A glutamate on a helix of the target, a CARD domain-containing protein from Percomorphaceae, is held by both the framework and the CDR3 loop of the starting nanobody. All structures and binding effects here are computed predictions, not experimental findings.

Target sequence: TSEEDRPIRRLRVSLVDELEEQIDSLLEVLVTQEVFTRDDREDVLGHPGCRGRVRKVLDILECKGEEAAQLFLSIKSHHQVSNERCSIF

Starting nanobody: EVQLVESGGGLVQPGRSLTLSCAASGFISSNDLMGWYRQAPGKQRELVAAIRGVLIFYADSVKGRFTISRDNAKNSIYLQMNSLRPEDTALYYCARLNLTRMSTDKVWGQGTQVTVSS

Structure prediction before any mutation:
Amino acid sequence: TSEEDRPIRRLRVSLVDELEEQIDSLLEVLVTQEVFTRDDREDVLGHPGCRGRVRKVLDILECKGEEAAQLFLSIKSHHQVSNERCSIF
Amino acid sequence: EVQLVESGGGLVQPGRSLTLSCAASGFISSNDLMGWYRQAPGKQRELVAAIRGVLIFYADSVKGRFTISRDNAKNSIYLQMNSLRPEDTALYYCARLNLTRMSTDKVWGQGTQVTVSS
């Protein structure tokens, strides 16, 4: 496979910009849908900045493989932004 | 341990339909991530469709033509393939996917051949 077949790597910069405000709520959906484990969730939430959390989510997806990446993109395309936005701790 | 057996493949003319079945021997739950893959000669195996509960994914090349479904009572998943094209010709595999922290582990069936030709 080539890097053209890896949408997370190809789209990384735009995804950080797109997801910064909604990453915490999106993370909860990823856990609920069992794309991420609870340990994955704790790893992401250990980052204090919202852009850093998006980057960590993308790193984890690349480790899991292309199936996880494609499920993530499907979840993202149907995700509705909630009132609860990403907060810095 | 689960074992997966695909069936329903065959030779069909373009524009026709086929339904593939994947029977599991051993327990699968509605929360198991199940998928259909295909491999055309000389190409890498590619994910076609996947299902876990209400979460469904389709590859762009089959969206609108293929439908994945699950029958929990029969411990089976299905792939309804409509409007078949010659480029859909491939060996189709059923798989159970386990998303770990570091990888996507797969349990494969033996595959069923679909050939679309006039």
């Amino acid at each position: 496979t080539s890097e053209e077949d890896r949408p997370i790597r190809r789209l990384r910069v735009s995804l950080v910009d797109e997801l910064e405000e909604q990453i915490d709520s999106l993370l909860e959906v990823l856990v609920t849908q069992e794309v991420f484990t609870r340990d994955d969730r704790e790893d992401v939430l250990g980052h204090p900045g919202c852009r850093g959390r998006v980057r960590k989510v993308l790193d984890i997806l690349e480790c899991k493989g292309e199936e996880a990446a494609q499920l993530f993109l499907s979840i993202k395309s149907h995700h509705q932004v909630s009132n609860e936005r990403c907060s810095i701790f | 341990e689960v074992q997966l057996v695909e069936s329903g493949g065959g030779l069909v003319q373009p524009g026709r339909s086929l339904t593939l079945s994947c029977a599991a021997s051993g327990f699968i739950s509605s929360n198991d991530l199940m998928g259909w893959y295909r491999q055309a000669p000389g190409k890498q195996r590619e994910l076609v469709a996947a299902i876990r509960g209400v979460l469904i994914f389709y590859a762009d090349s089959v969206k609108g033509r293929f439908t994945i479904s699950r029958d929990n009572a029969k411990n089976s998943i299905y792939l309804q393939m409509n409007s078949l094209r010659p480029e859909d010709t491939a060996l189709y595999y059923c798989a159970r996917l386990n998303l770990t922290r570091m990888s996507t582990d797969k349990v494969w069936g033996q595959g069923t051949q679909v050939t679309v030709s006039s």

That glutamate is Glu67, which forms a hydrogen bond with the binder's Tyr37 and a salt bridge with its Lys106. Numbering runs sequentially along each chain, not by an antibody scheme. Each step changes the current lead, the best binder so far.

## Position 99

In CDR3, Leu99 rests against the target's Val35 and Ala68. How is predicted binding affected by phenylalanine in its place? Very positively, and this becomes the current lead. The ring keeps those contacts and reaches target Glu67 and Leu71, probably filling a largely hydrophobic hollow more completely.

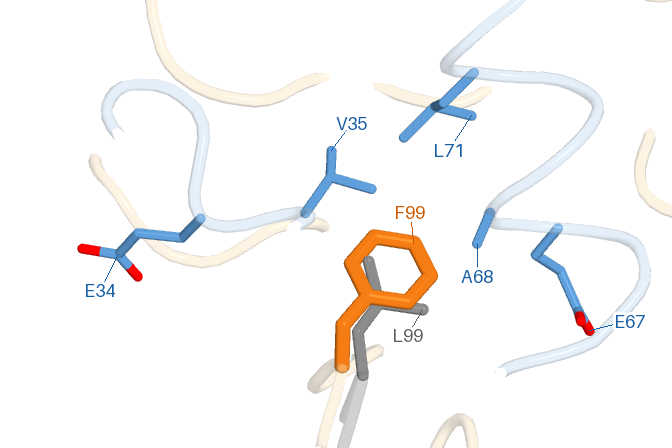
Phenylalanine (orange) in place of Leu99 (gray), with target Val35, Glu67, Ala68 and Leu71 (blue). Only one of the repeated predictions is pictured each time, with dashes for its possible hydrogen bonds; the text follows the consensus of the predictions, so the two can differ.

## Position 103

Ser103 of CDR3 only grazes the target's Cys63 and Lys64. Does aspartate in its place leave binding unchanged? No, predicted binding goes down, so serine stays. Aspartate makes no more contact, and its charge may be unwelcome near this acidic surface.

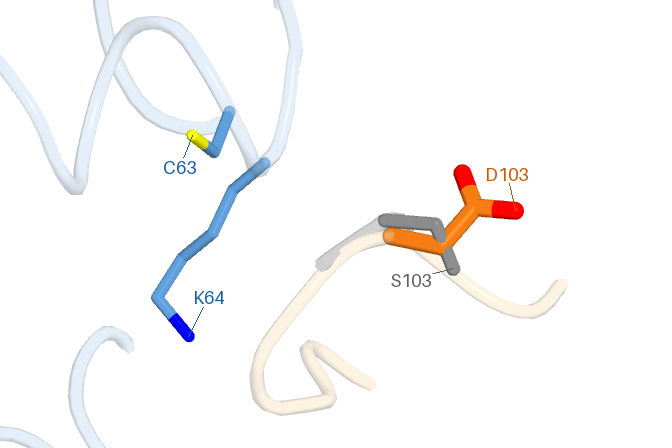
Aspartate in place of Ser103, with target Cys63 and Lys64.

## Position 33

Leu33 in CDR1 leans on target Leu71. Would threonine in its place make a stronger or a weaker candidate? Neither; the two are predicted to be about equal, and leucine stays. Threonine hardly reaches Leu71, suggesting that this contact contributes little.

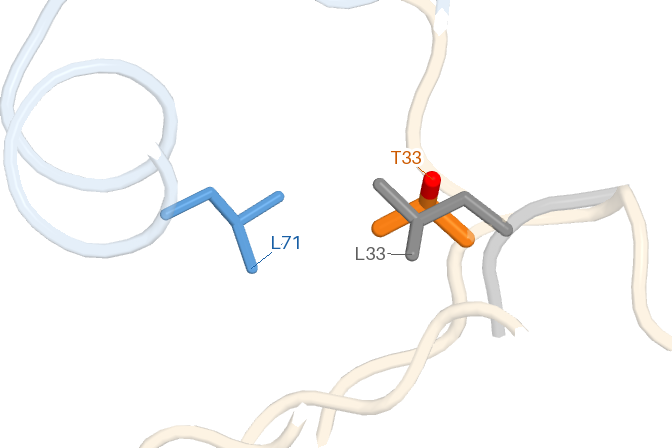
Threonine in place of Leu33, with target Leu71.

## Position 97

CDR3's Leu97 lies against target Glu67. Is phenylalanine in its place bad news for binding? Yes, the prediction is worse, and the change is dropped. The ring still meets Glu67, while contacts elsewhere are both gained and lost, leaving no clear explanation.

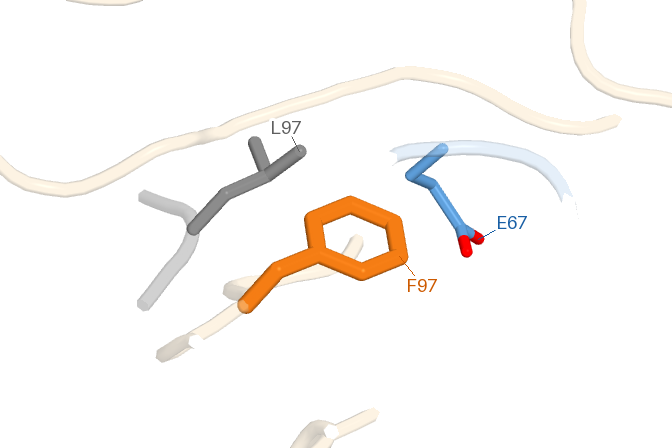
Phenylalanine in place of Leu97, with target Glu67.

## Position 100

The backbone of Thr100 in CDR3 hydrogen-bonds to target Lys64. Does aspartate in place of Thr100 reduce predicted affinity? Yes, sharply, so threonine stays. No reliable bound arrangement emerges, so there are no contacts to explain the loss.

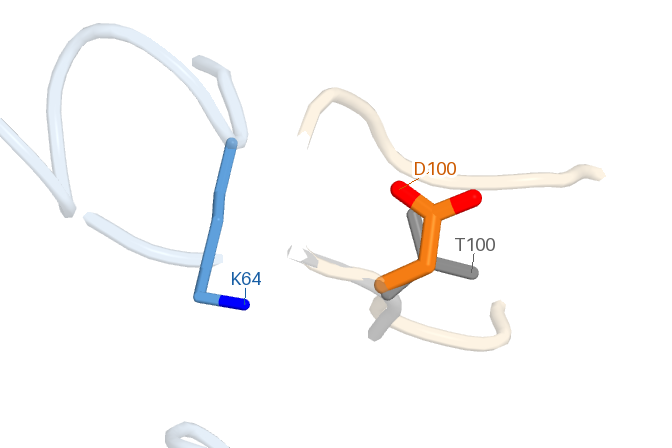
Aspartate in place of Thr100, with target Lys64.

## Position 52

Arg52 in CDR2 hydrogen-bonds to target Gln33 and forms a salt bridge with Glu34. Is modelled binding lower or higher with lysine in its place? Higher, and lysine joins the current lead. It still touches Gln33 and bonds to its backbone, but gives up the salt bridge. The binder's Met102 gains contacts with target Asp40 and Ile60, so the benefit may be partly indirect.

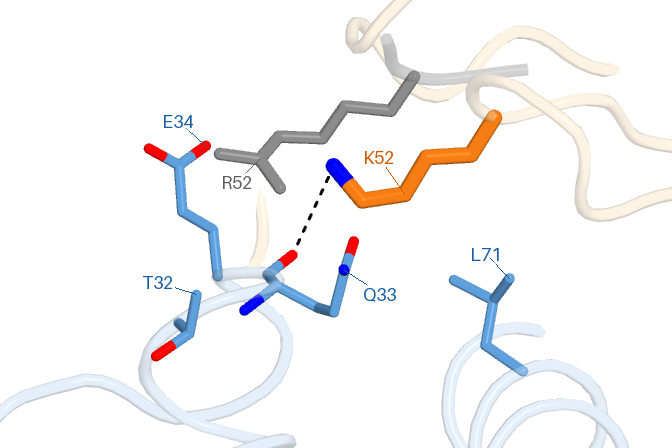
Lysine in place of Arg52, with target Gln33, Glu34 and Leu71.

## Position 55

Leu55 in CDR2 sits against the target's Leu71 and Ile75. How does arginine in its place affect predicted binding? Positively, and the change is carried forward. Arginine keeps both contacts and hydrogen-bonds to the side chain and backbone of target Ser74. Its long stem apparently does leucine's job while its tip adds a polar anchor.

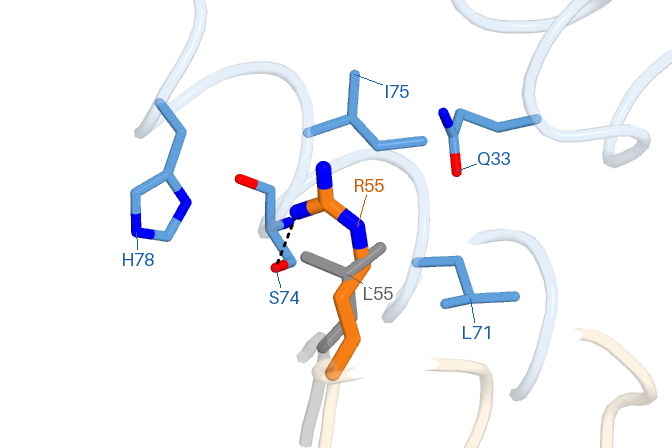
Arginine in place of Leu55, with target Leu71, Ser74 and Ile75.

## Position 57

Phe57 of CDR2 rests on target Gln70. Does isoleucine in its place leave binding as it was? No, computed binding falls steeply, and phenylalanine stays. Isoleucine meets target Leu71 and Ile75 instead, the nanobody shifts, and its Tyr37 loses the bond to Glu67. The ring may help set the binder's orientation.

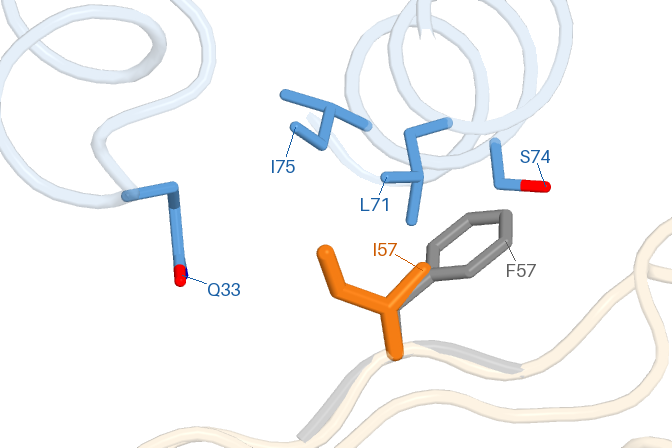
Isoleucine in place of Phe57, with the old binder laid onto the new pose, beside target Leu71 and Ile75.

## Position 106

Lys106 in CDR3 pairs with target Glu67. Would arginine in its place give a stronger or a weaker binder? Neither, by prediction, so lysine stays. Arginine keeps the salt bridge and adds a hydrogen bond to the backbone of target Lys64, but the shared positive charge seems to be what counts.

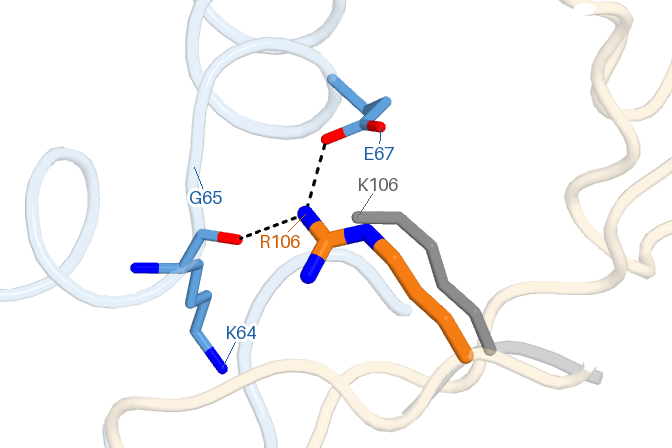
Arginine in place of Lys106, with target Lys64, Gly65 and Glu67.

## Position 52 again

Lys52 now touches target Leu71 as well as bonding to the Gln33 backbone. Is phenylalanine in its place bad news? Yes, expected binding weakens, and lysine is kept. The ring lies against target Gln33, Leu71 and Ile75 but cannot donate a hydrogen bond, and the binder's Arg55 loses a bond to Ser74. Extra packing apparently fails to compensate.

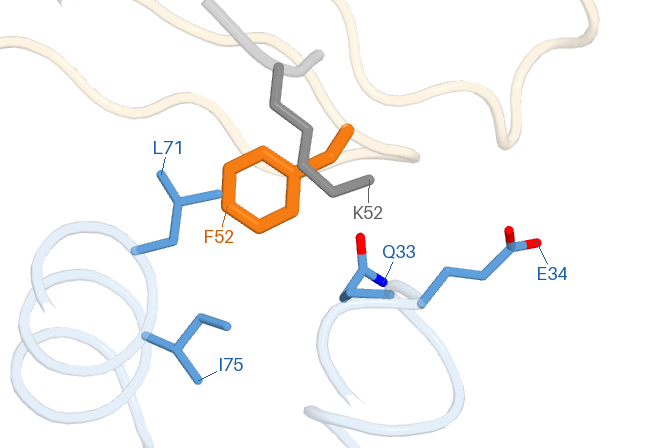
Phenylalanine in place of Lys52, with target Gln33, Leu71 and Ile75.

## Position 102

Met102 in CDR3 nestles against target Ile60 and Cys63, and its backbone bonds to Asp40. Does histidine in its place reduce predicted affinity? Yes, greatly, so methionine stays. Histidine merely brushes target Cys63 and Lys64. A rigid, polar ring probably cannot settle where the flexible, nonpolar chain does.

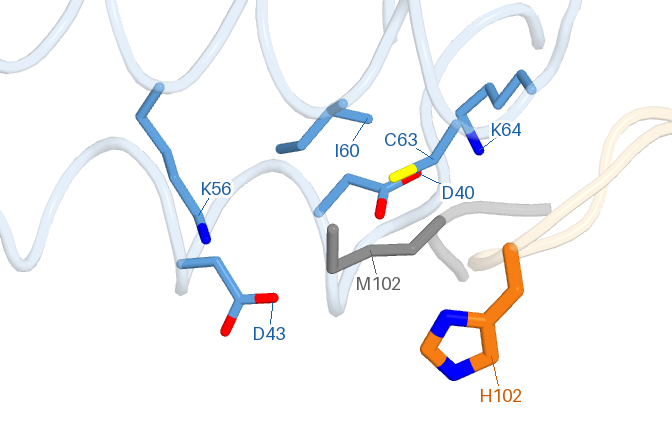
Histidine in place of Met102, with target Asp40, Ile60, Cys63 and Lys64.

## Position 102 again

Met102 thus retains its hold on target Asp40, Ile60 and Cys63. Is computed binding lower or higher with lysine in its place? Much lower, and the current lead stands. Lysine also just skims target Cys63 and Lys64, suggesting that flexibility is not enough and the side chain must be hydrophobic.

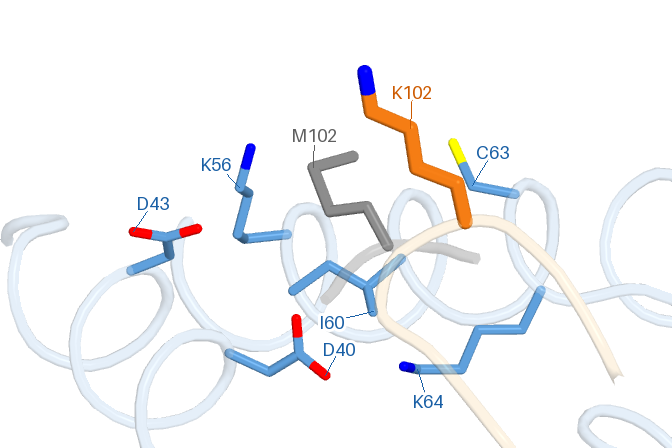
Lysine in place of Met102, with target Asp40, Ile60, Cys63 and Lys64.

## Back to position 52

Lys52 spans the target's Leu71 and Gln33 backbone. How is modelled binding affected by valine in its place? Very negatively, so lysine remains. Valine scarcely reaches either residue. It lacks both lysine's hydrogen bond and phenylalanine's packing, which may explain the larger loss.

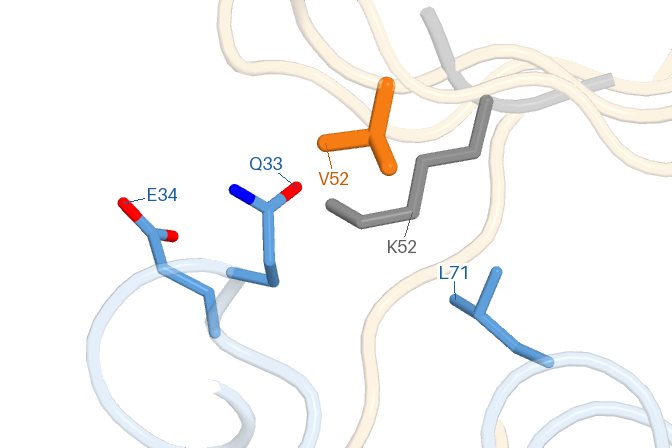
Valine in place of Lys52, with target Gln33, Glu34 and Leu71.

## Position 57 again

Phe57 still lies on target Gln70. Does leucine in its place leave binding unchanged? No, predicted binding drops heavily, and the ring is retained. Leucine contacts target Ile75 and the nanobody shifts, as with isoleucine. Hydrophobicity alone seems a poor substitute for the flat aromatic shape.

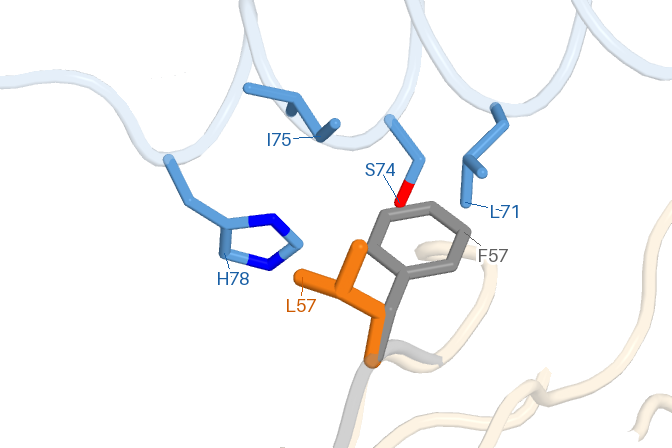
Leucine in place of Phe57, with the old binder laid onto the new pose, beside target Leu71, Ser74 and Ile75.

## Position 99 again

Phe99 sits among the target's Val35, Lys64, Glu67, Ala68 and Leu71. Would isoleucine in its place make a stronger or a weaker candidate? Far weaker, the prediction says, so phenylalanine stays. Isoleucine keeps only Lys64 and Ala68. Like leucine, it appears too small for the hollow.

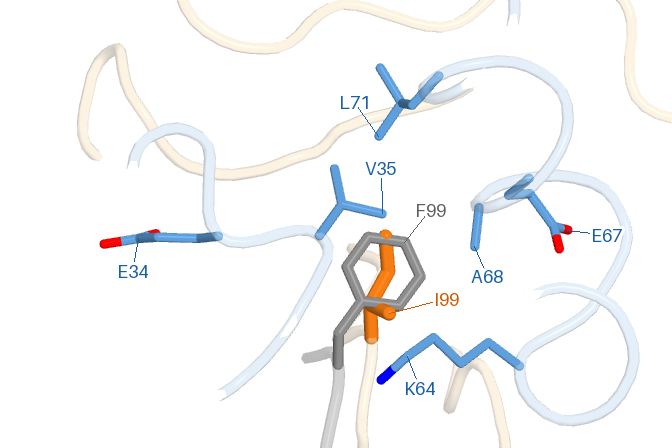
Isoleucine in place of Phe99, with target Val35, Lys64, Glu67, Ala68 and Leu71.

## Position 100 again

Thr100 holds target Lys64 through its backbone. Is tyrosine in place of Thr100 bad news for predicted binding? Yes, very bad, and it is set aside. The backbone bond survives, and although the binder's Arg55 loses touch with target Ile75, the contacts do not explain so large a fall.

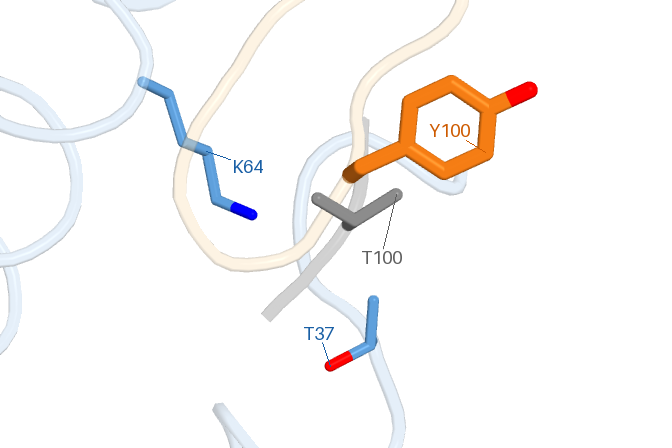
Tyrosine in place of Thr100, with target Thr37 and Lys64.

## Back to position 100

The current lead still has Thr100 bonded to target Lys64. Does glutamate in place of Thr100 reduce expected affinity? Yes, severely, so threonine remains. The nanobody shifts, the bond disappears, and glutamate only grazes target Thr37. Taken with aspartate and tyrosine, this suggests a need for a small, uncharged residue.

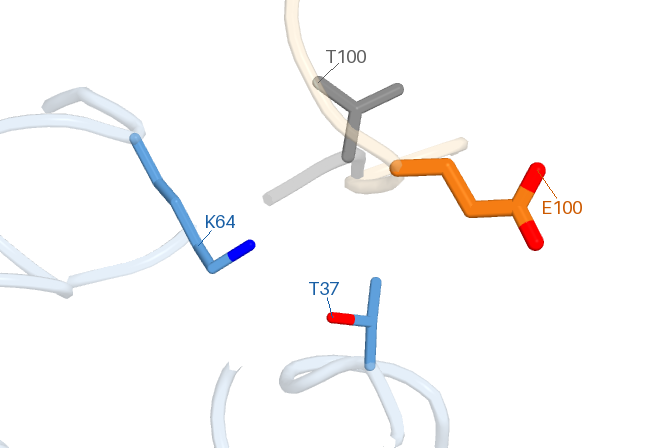
Glutamate in place of Thr100, with target Thr37 and Lys64.

## What does this target want?

The best design has phenylalanine in place of Leu99, lysine in place of Arg52 and arginine in place of Leu55. It is predicted to bind far better than the start, through a confidently modelled interface.

Its sequence: EVQLVESGGGLVQPGRSLTLSCAASGFISSNDLMGWYRQAPGKQRELVAAIKGVRIFYADSVKGRFTISRDNAKNSIYLQMNSLRPEDTALYYCARLNFTRMSTDKVWGQGTQVTVSS

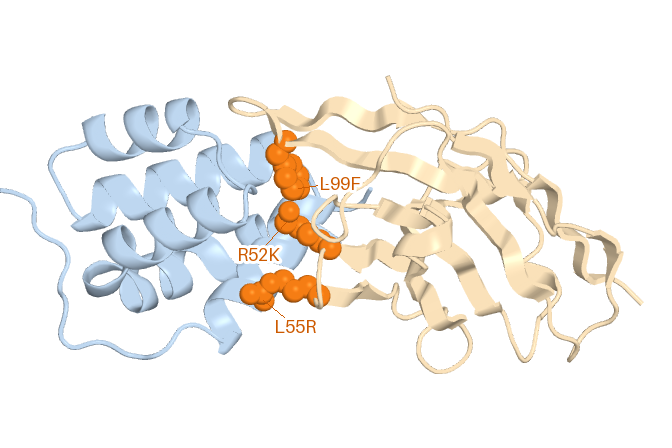
The final complex, with the target pale blue, the binder pale orange and side chains that differ from the start as orange spheres.

In CDR3, the predictions favor an aromatic ring at 99 among target Val35, Ala68 and Leu71, a small neutral threonine at 100, and a flexible, hydrophobic methionine at 102 against target Ile60 and Cys63. Either lysine or arginine at 106 can pair with target Glu67.

In CDR2, they favor lysine at 52, long enough to bond to the target's Gln33 backbone, arginine at 55 to cover target Leu71 and Ile75 while reaching Ser74, and phenylalanine at 57 on target Gln70. CDR1 accepts leucine or threonine at 33.

They argue against acidic residues at binder positions 100 and 103, bulky rings at 52, 97 and 100, polar replacements at 102, and smaller branched side chains at 52, 57 and 99.